# Mutating a nanobody against mannose-6-phosphate isomerase

The target is mannose-6-phosphate isomerase from Synechococcales. The site of interest is a patch of β-strands and their adjoining loops, and the binder is a 125-residue nanobody.

Target sequence: MALETRQNRPWGWFEILGAADGYLVKRLCIHAGQRISLQRHNHRDEHWLVVAGQGELECDGQVIVAGPGTSLAVPRRAVHRISAGASDLILVEVQLGAPLSETDIERLADDYGRSIP

Starting nanobody: QVQLVESGGGLVQAGGSLRLSCAASGRTFSINAMGWFRQAPGKEREFVAAILLSTGFTYYADSVKGRFTISRDNAKNTVYLQMNSLKPEDTAVYYCAANVRINGILRHGSSYDYWGQGTQVTVSS

Predicted starting complex, target first:
Amino acid sequence: MALETRQNRPWGWFEILGAADGYLVKRLCIHAGQRISLQRHNHRDEHWLVVAGQGELECDGQVIVAGPGTSLAVPRRAVHRISAGASDLILVEVQLGAPLSETDIERLADDYGRSIP
Amino acid sequence: QVQLVESGGGLVQAGGSLRLSCAASGRTFSINAMGWFRQAPGKEREFVAAILLSTGFTYYADSVKGRFTISRDNAKNTVYLQMNSLKPEDTAVYYCAANVRINGILRHGSSYDYWGQGTQVTVSS
Repeated sequence: MALETRQNRPWGWFEILGAADGYLVKRLCIHAGQRISLQRHNHRDEHWLVVAGQGELECDGQVIVAGPGTSLAVPRRAVHRISAGASDLILVEVQLGAPLSETDIERLADDYGRSIP
Repeated sequence: QVQLVESGGGLVQAGGSLRLSCAASGRTFSINAMGWFRQAPGKEREFVAAILLSTGFTYYADSVKGRFTISRDNAKNTVYLQMNSLKPEDTAVYYCAANVRINGILRHGSSYDYWGQGTQVTVSS
């Protein structure tokens, strides 16, 4: 099950649950009141499924109030963001594409002062 | 089980400002988001702005970005719409709305379960 140790970020953490040709599966935890950067990727689509907590999912300007069972597909190059509400938000993300890289990211806005190209 | 009451509408000259208020009462703990919509005569109701009550995150229609600001009080039972640089095309009845369900799309009126009575905003040239 645990392929890698948990990777911490200012908004929470993620861990890689599995990977093979053309896909990668993550579990993400976004701590209450936090959100990931507004971002996009060149080489992957993402599919999100919320498993615990409440928050919102944003893709190309559409924002969905999310709870357990809410899902959203994010095409490559789509501008997206995930935000946690009053409690930690936990979701599973499936990435589809090639190459799959943690450096394939363009941040458009960030609460934590990280690089914006 | 949630009641919404708008106030602060009126007549204002182009370039002017108004501040709308929406007070929520009843089962307010169930509210995930509050939003403002508007409807001009002969037009469909359109999204203006929304705020998530747990975090204060805000969302705006493109037509109002930079001019309108949605905010909330510390008690989270009242939201405000500060409208600056008003234009005649902002003339409409403004409605406050509340979302209490998941899977709702914030920009879509169908995702809001409770609505206020509306307040008229008229911007003269």

Residues are numbered sequentially along each chain, not by an antibody scheme. All structures and changes in binding described here are computed, not measured.

At the start, the nanobody's third binding loop, CDR3, forms backbone hydrogen bonds with target Val63 and Val65. CDR2 lies against target Arg35, Glu56, Ser83, Gly85 and Ala86. Each round mutates the running best, initially this starting design.

## Round 1: Gln32, Phe101 and Lys107

The binder receives glutamine in place of Asn32, phenylalanine in place of Arg101 and lysine in place of Arg107. Asn32 rests against target Val65, Arg101 grazes it, and Arg107 hydrogen-bonds to the backbone of target Gly61.

Together, these mutations are expected to lower affinity greatly. The variant cannot be placed reliably on the target, so no contacts are available to explain the loss. The starting design stays.

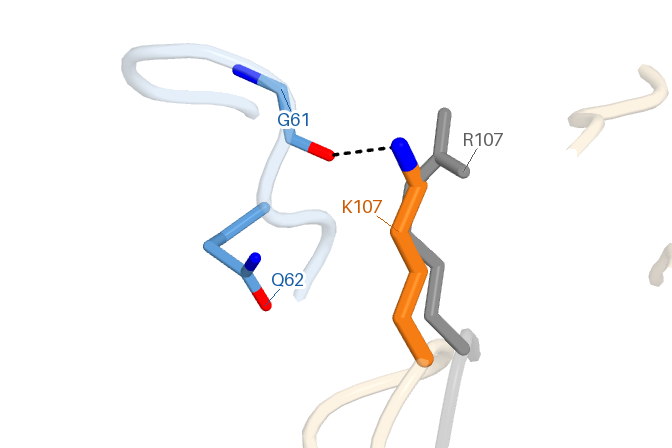
Lysine in place of Arg107 near target Gly61 and Gln62, with the old side chain gray, the new one orange and target residues blue. Here and below, any dashes link polar atoms that lie close in one sampled model; some don't hold up in repeat predictions, and the text doesn't count them.

## Round 2: Tyr57 and Ile99

This variant has tyrosine in place of Phe57, which lies against target Arg35 and Ser83, and isoleucine in place of Asn99, which only brushes target Val65.

Modelled with the target, it is seemingly a stronger binder and becomes the running best. Tyr57 keeps the ring's contacts and adds a hydrogen bond to Arg35, while Ile99 packs against Val65. Binder Thr55 trades target Gly85 for Glu56, and binder Ser54 leaves Gly85 and Ala86. The added hydroxyl, the new hydrophobic contact or both may account for the gain.

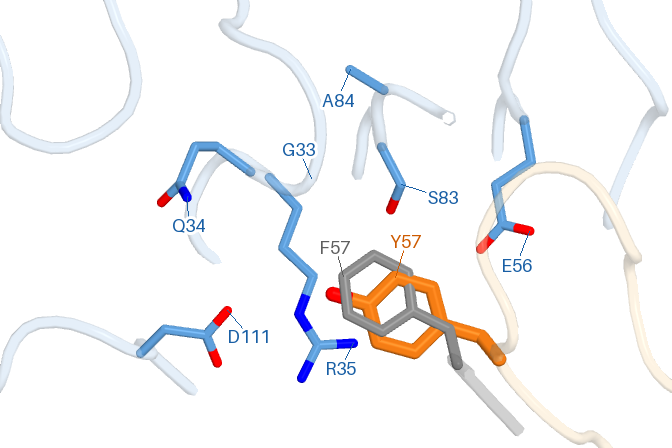
Tyrosine in place of Phe57, with target residues including Arg35, Glu56 and Ser83.

## Round 3: Arg106

The mutation is arginine in place of Leu106, a binder residue that both packs against target Val63 and pairs with its backbone.

Predicted affinity is much lower than that of the running best, and the mutation is dropped. No dependable complex emerges. A charged side chain probably covers the valine poorly, which may also unsettle the backbone pairing.

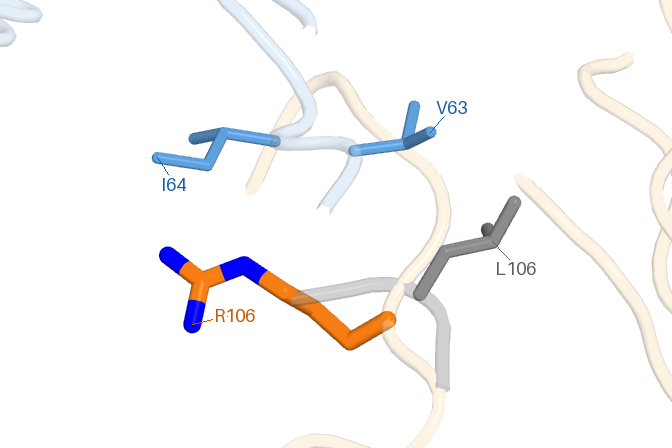
Arginine in place of Leu106, overlaid on the earlier design's pose beside target Val63 and Ile64.

## Round 4: Ser99 and Val102

CDR3 receives serine in place of Ile99, which contacts target Val65, and valine in place of Ile102, which contacts target Gly67.

When both are introduced, modelled binding is severely weakened, with no convincing placement on the target, and neither is kept. Each removes hydrocarbon surface, a plausible cause, but their effects cannot be separated.

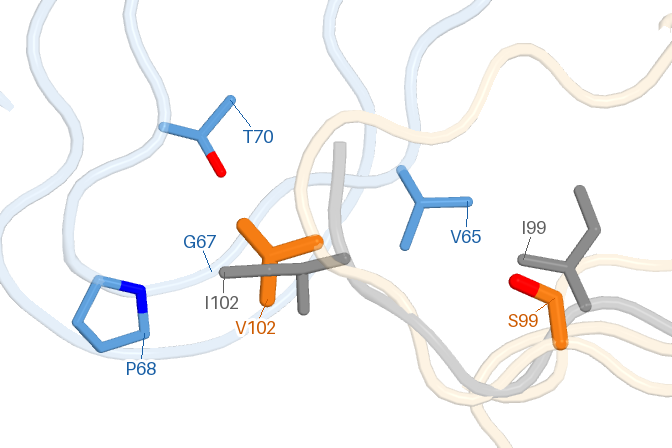
Serine in place of Ile99 and valine in place of Ile102, near target Val65, Gly67, Pro68 and Thr70.

## Round 5: Ala57, Leu99 and Ile101

The binder takes alanine in place of Tyr57, leucine in place of Ile99 and isoleucine in place of Arg101. Tyr57 engages target Arg35 and Ser83, while Ile99 covers target Val65 and Arg101 skims it.

The set is expected to lower affinity sharply and is discarded. Leu99 still meets Val65, but Ala57 scarcely reaches target Glu56, Ile101 has no lasting contact, and binder Thr55 loses its packing against Glu56. Removing the aromatic ring is a likely cause, though it is not isolated here.

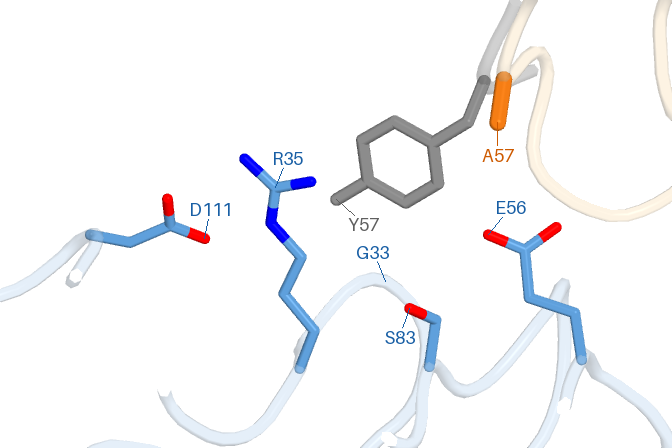
Alanine in place of Tyr57, with target residues including Arg35, Glu56 and Ser83.

## Round 6: Leu104

The binder has leucine in place of Gly104, whose backbone hydrogen-bonds to that of target Val65.

The modelled variant is a weaker binder, so glycine stays. The backbone bond survives and binder Tyr57 gains contact with target Glu56, but binder Ile99 comes away from Val65. Leucine finds nothing on the target to pack against and may distort a turn better suited to glycine.

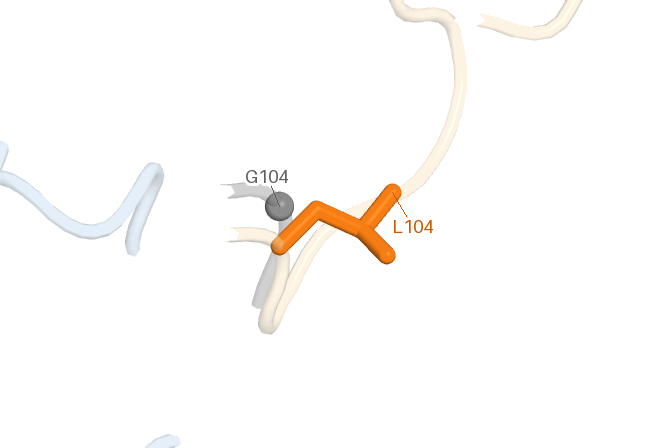
Leucine in place of Gly104, with no target residue near enough to draw.

## Round 7: Arg59 and Gly99

This round puts arginine in place of Tyr59 and glycine in place of Ile99. Binder Tyr59 hydrogen-bonds to target Glu56 and lies against both Glu56 and Val63, while Ile99 meets target Val65.

Computed affinity falls far below that of the running best, which stands. The complex is too uncertain to interpret. Arginine could in principle pair with glutamate, but any such benefit seems outweighed when two packing side chains are lost together.

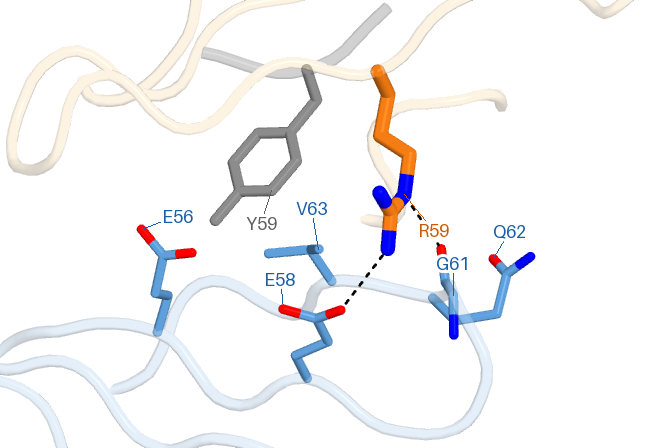
Arginine in place of Tyr59, with target residues including Glu56, Glu58 and Val63.

## Round 8: Arg103 and Lys107

CDR3 takes arginine in place of Asn103 and lysine in place of Arg107. Asn103 pairs with the backbone of target Val65 and both touches and hydrogen-bonds to target Thr70. Arg107 bonds to target Gly61.

With these mutations, predicted binding is greatly weakened, and both are set aside. No trustworthy binding arrangement is found. Arginine may be too bulky beside Thr70, although the paired change leaves this uncertain.

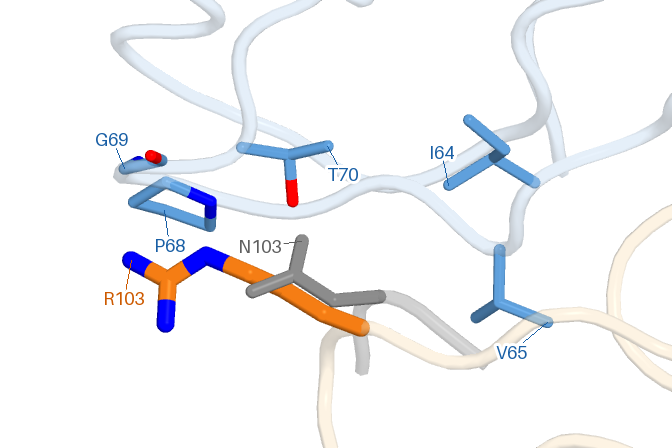
Arginine in place of Asn103, with target residues including Ile64, Val65 and Thr70.

## Round 9: Gly103

The binder now has glycine in place of Asn103, whose side chain meets target Thr70 and whose backbone meets target Val65.

This mutation is expected to raise affinity and is carried forward. The Thr70 contacts vanish, but the backbone bond remains. Binder Ser54 gains contact with target Gln54, and binder Tyr57 with target Glu56. Glycine's conformational freedom may let the loop settle with less strain, which can be worth more than a side-chain hydrogen bond.

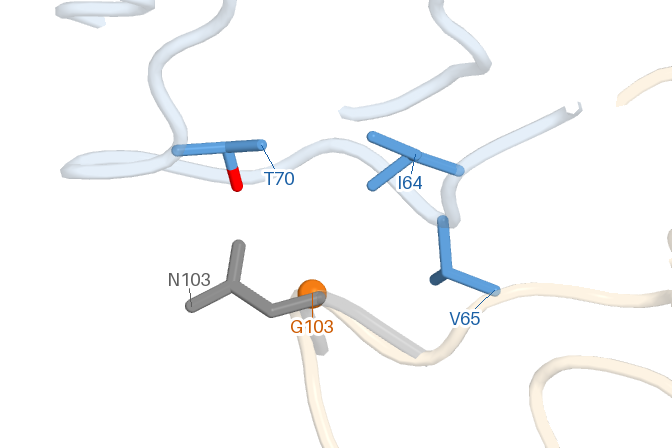
Glycine in place of Asn103, near target Ile64, Val65 and Thr70.

## Round 10: Glu53

CDR2 receives glutamate in place of Leu53, which has no persistent contact with the target.

In the model, the variant is about the same as a binder, and the running best stands. Glu53 also makes no steady contact, which probably explains why such different chemistry is tolerated.

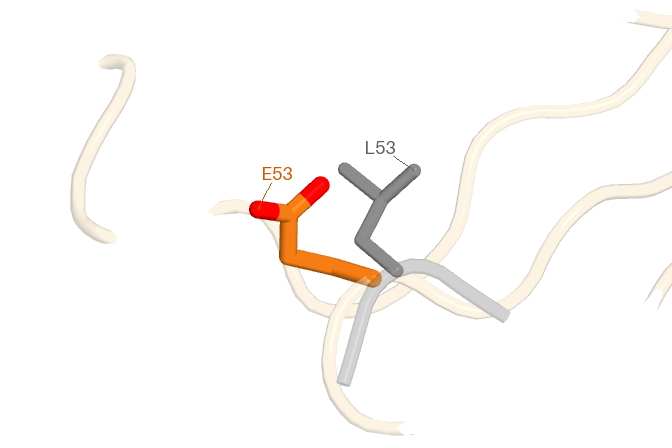
Glutamate in place of Leu53, with no target residue within drawing range.

## Round 11: Leu55, Phe59 and Met106

The binder takes leucine in place of Thr55, phenylalanine in place of Tyr59 and methionine in place of Leu106. Thr55 and Tyr59 both hydrogen-bond to target Glu56, and Tyr59 and Leu106 both lie against target Val63.

Predicted affinity is far lower than that of the running best, no reliable complex results, and the variant is dropped. Removing both hydroxyls may leave the Glu56 carboxylate without partners, though methionine could also contribute.

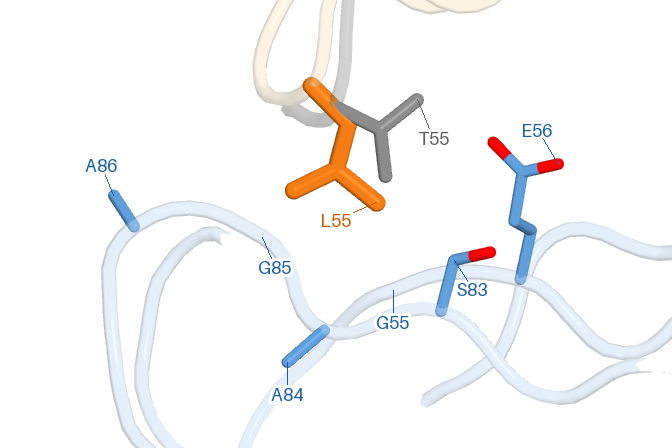
Leucine in place of Thr55, overlaid on the earlier design's pose near target Gly55, Glu56 and Ser83 through Ala86.

## Round 12: Leu57

The mutation is leucine in place of Tyr57, which hydrogen-bonds to target Arg35 and rests against target Arg35, Glu56 and Ser83.

When it is introduced, computed binding is weakened, so tyrosine stays. Leu57 retains only the Glu56 contact, and binder Ser54 loses target Gln54. Hydrophobicity alone appears insufficient, perhaps because reaching Arg35 and Ser83 takes a broad, flat ring.

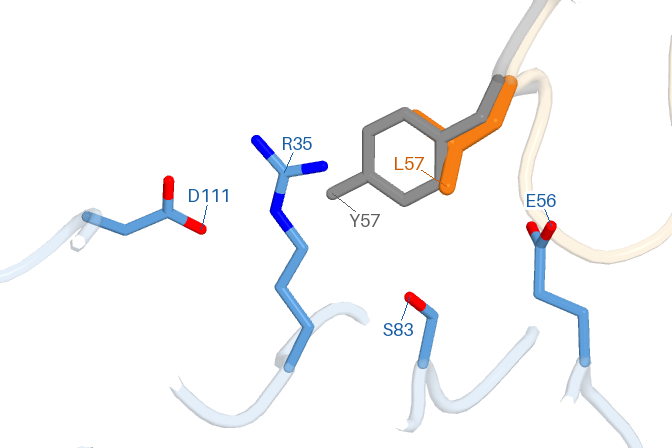
Leucine in place of Tyr57, near target Arg35, Glu56, Ser83 and Asp111.

## Round 13: Lys54 and Asn102

The binder receives lysine in place of Ser54, which contacts target Gln54, and asparagine in place of Ile102, which contacts target Gly67.

The pair is expected to lower affinity and is not kept. Lys54 only grazes target Gly85 and Ala86, while Asn102 still meets Gly67. The cost may come from fitting a long, charged side chain into CDR2 or from making a hydrophobic contact polar.

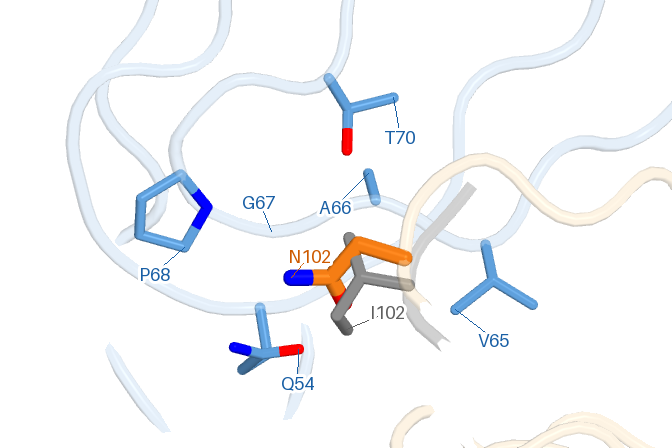
Asparagine in place of Ile102, with target residues including Ala66, Gly67 and Pro68.

## Round 14: Val34, Gly52 and Lys107

This variant has valine in place of Met34, glycine in place of Leu52 and lysine in place of Arg107. Met34 has no stable target contact, Leu52 lies against target Glu56 and Val65, and Arg107 bonds to the backbone of target Gly61.

Modelled in the complex, it is a stronger binder and becomes the running best. Val34 stays off the target, Gly52 just brushes Glu56, and Lys107 preserves the Gly61 bond. Binder Ser54 leaves target Gln54 to pair with the backbone of Ala86, and binder Thr55 reaches target Gly85. Binder Tyr57 switches its hydrogen bond from target Arg35 to the Gly33 backbone and loses contact with Glu56. Removing bulk at position 52 may let CDR2 reseat, but no single mutation can be credited.

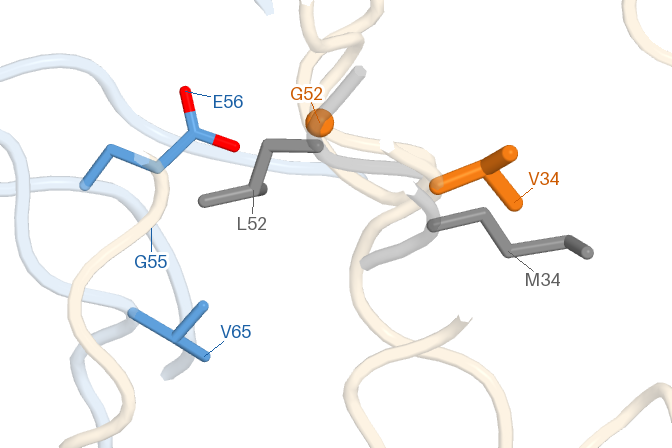
Glycine in place of Leu52 and valine in place of Met34, with target Gly55, Glu56 and Val65.

## Round 15: Ser29, Glu53 and Pro109

The binder takes serine in place of Phe29, glutamate in place of Leu53 and proline in place of Gly109. None of the old residues consistently touches the target.

Predicted affinity is about the same as that of the running best, which is retained. Glu53 makes only glancing contact with target Glu56 and the other two have no steady contact, so these positions probably contribute little.

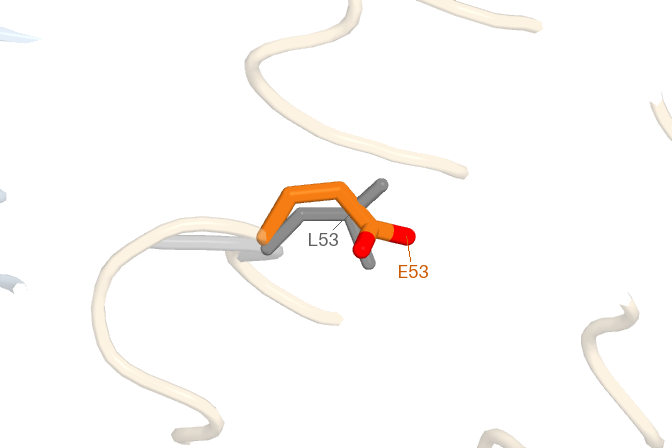
Glutamate in place of Leu53, with no target residue close enough to show.

## The resulting design

The best design overall comes from round 14. It carries Val34, Gly52, Tyr57, Ile99, Gly103 and Lys107, and is predicted to bind far better than the starting nanobody, with a confidently modelled interface.

Final sequence: QVQLVESGGGLVQAGGSLRLSCAASGRTFSINAVGWFRQAPGKEREFVAAIGLSTGYTYYADSVKGRFTISRDNAKNTVYLQMNSLKPEDTAVYYCAAIVRIGGILKHGSSYDYWGQGTQVTVSS

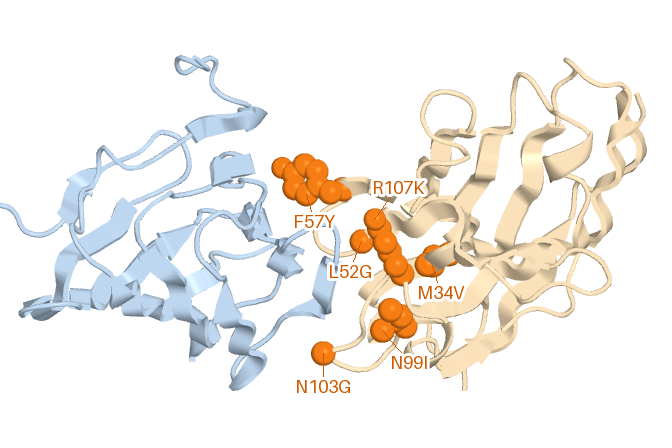
The whole final complex, with the target pale blue, the binder pale orange and side chains that differ from the start as orange spheres.

## What the target wants from a binder

The predictions favor a CDR3 that pairs its backbone with target Val63 and Val65 and surrounds that pairing with hydrophobic side chains: Leu106 on Val63, Ile99 on Val65, and Ile102 on target Ala66 and Gly67. Glycine is preferred at binder positions 103 and 104, while either lysine or arginine at 107 can reach target Gly61.

In CDR2, they favor an aromatic ring at 57 against target Arg35 and Ser83, and hydroxyl-bearing Thr55 and Tyr59 around target Glu56. Small residues at binder positions 52 and 54 also appear suitable. The preferences at 57, 103, 104 and 106 are the best supported, since the others rest on combined mutations.

The predictions argue against arginine at binder position 106, bulk at 103 or 104, loss of the ring at 57, and combinations that strip away hydrophobic packing or the hydrogen-bonding partners of target Glu56.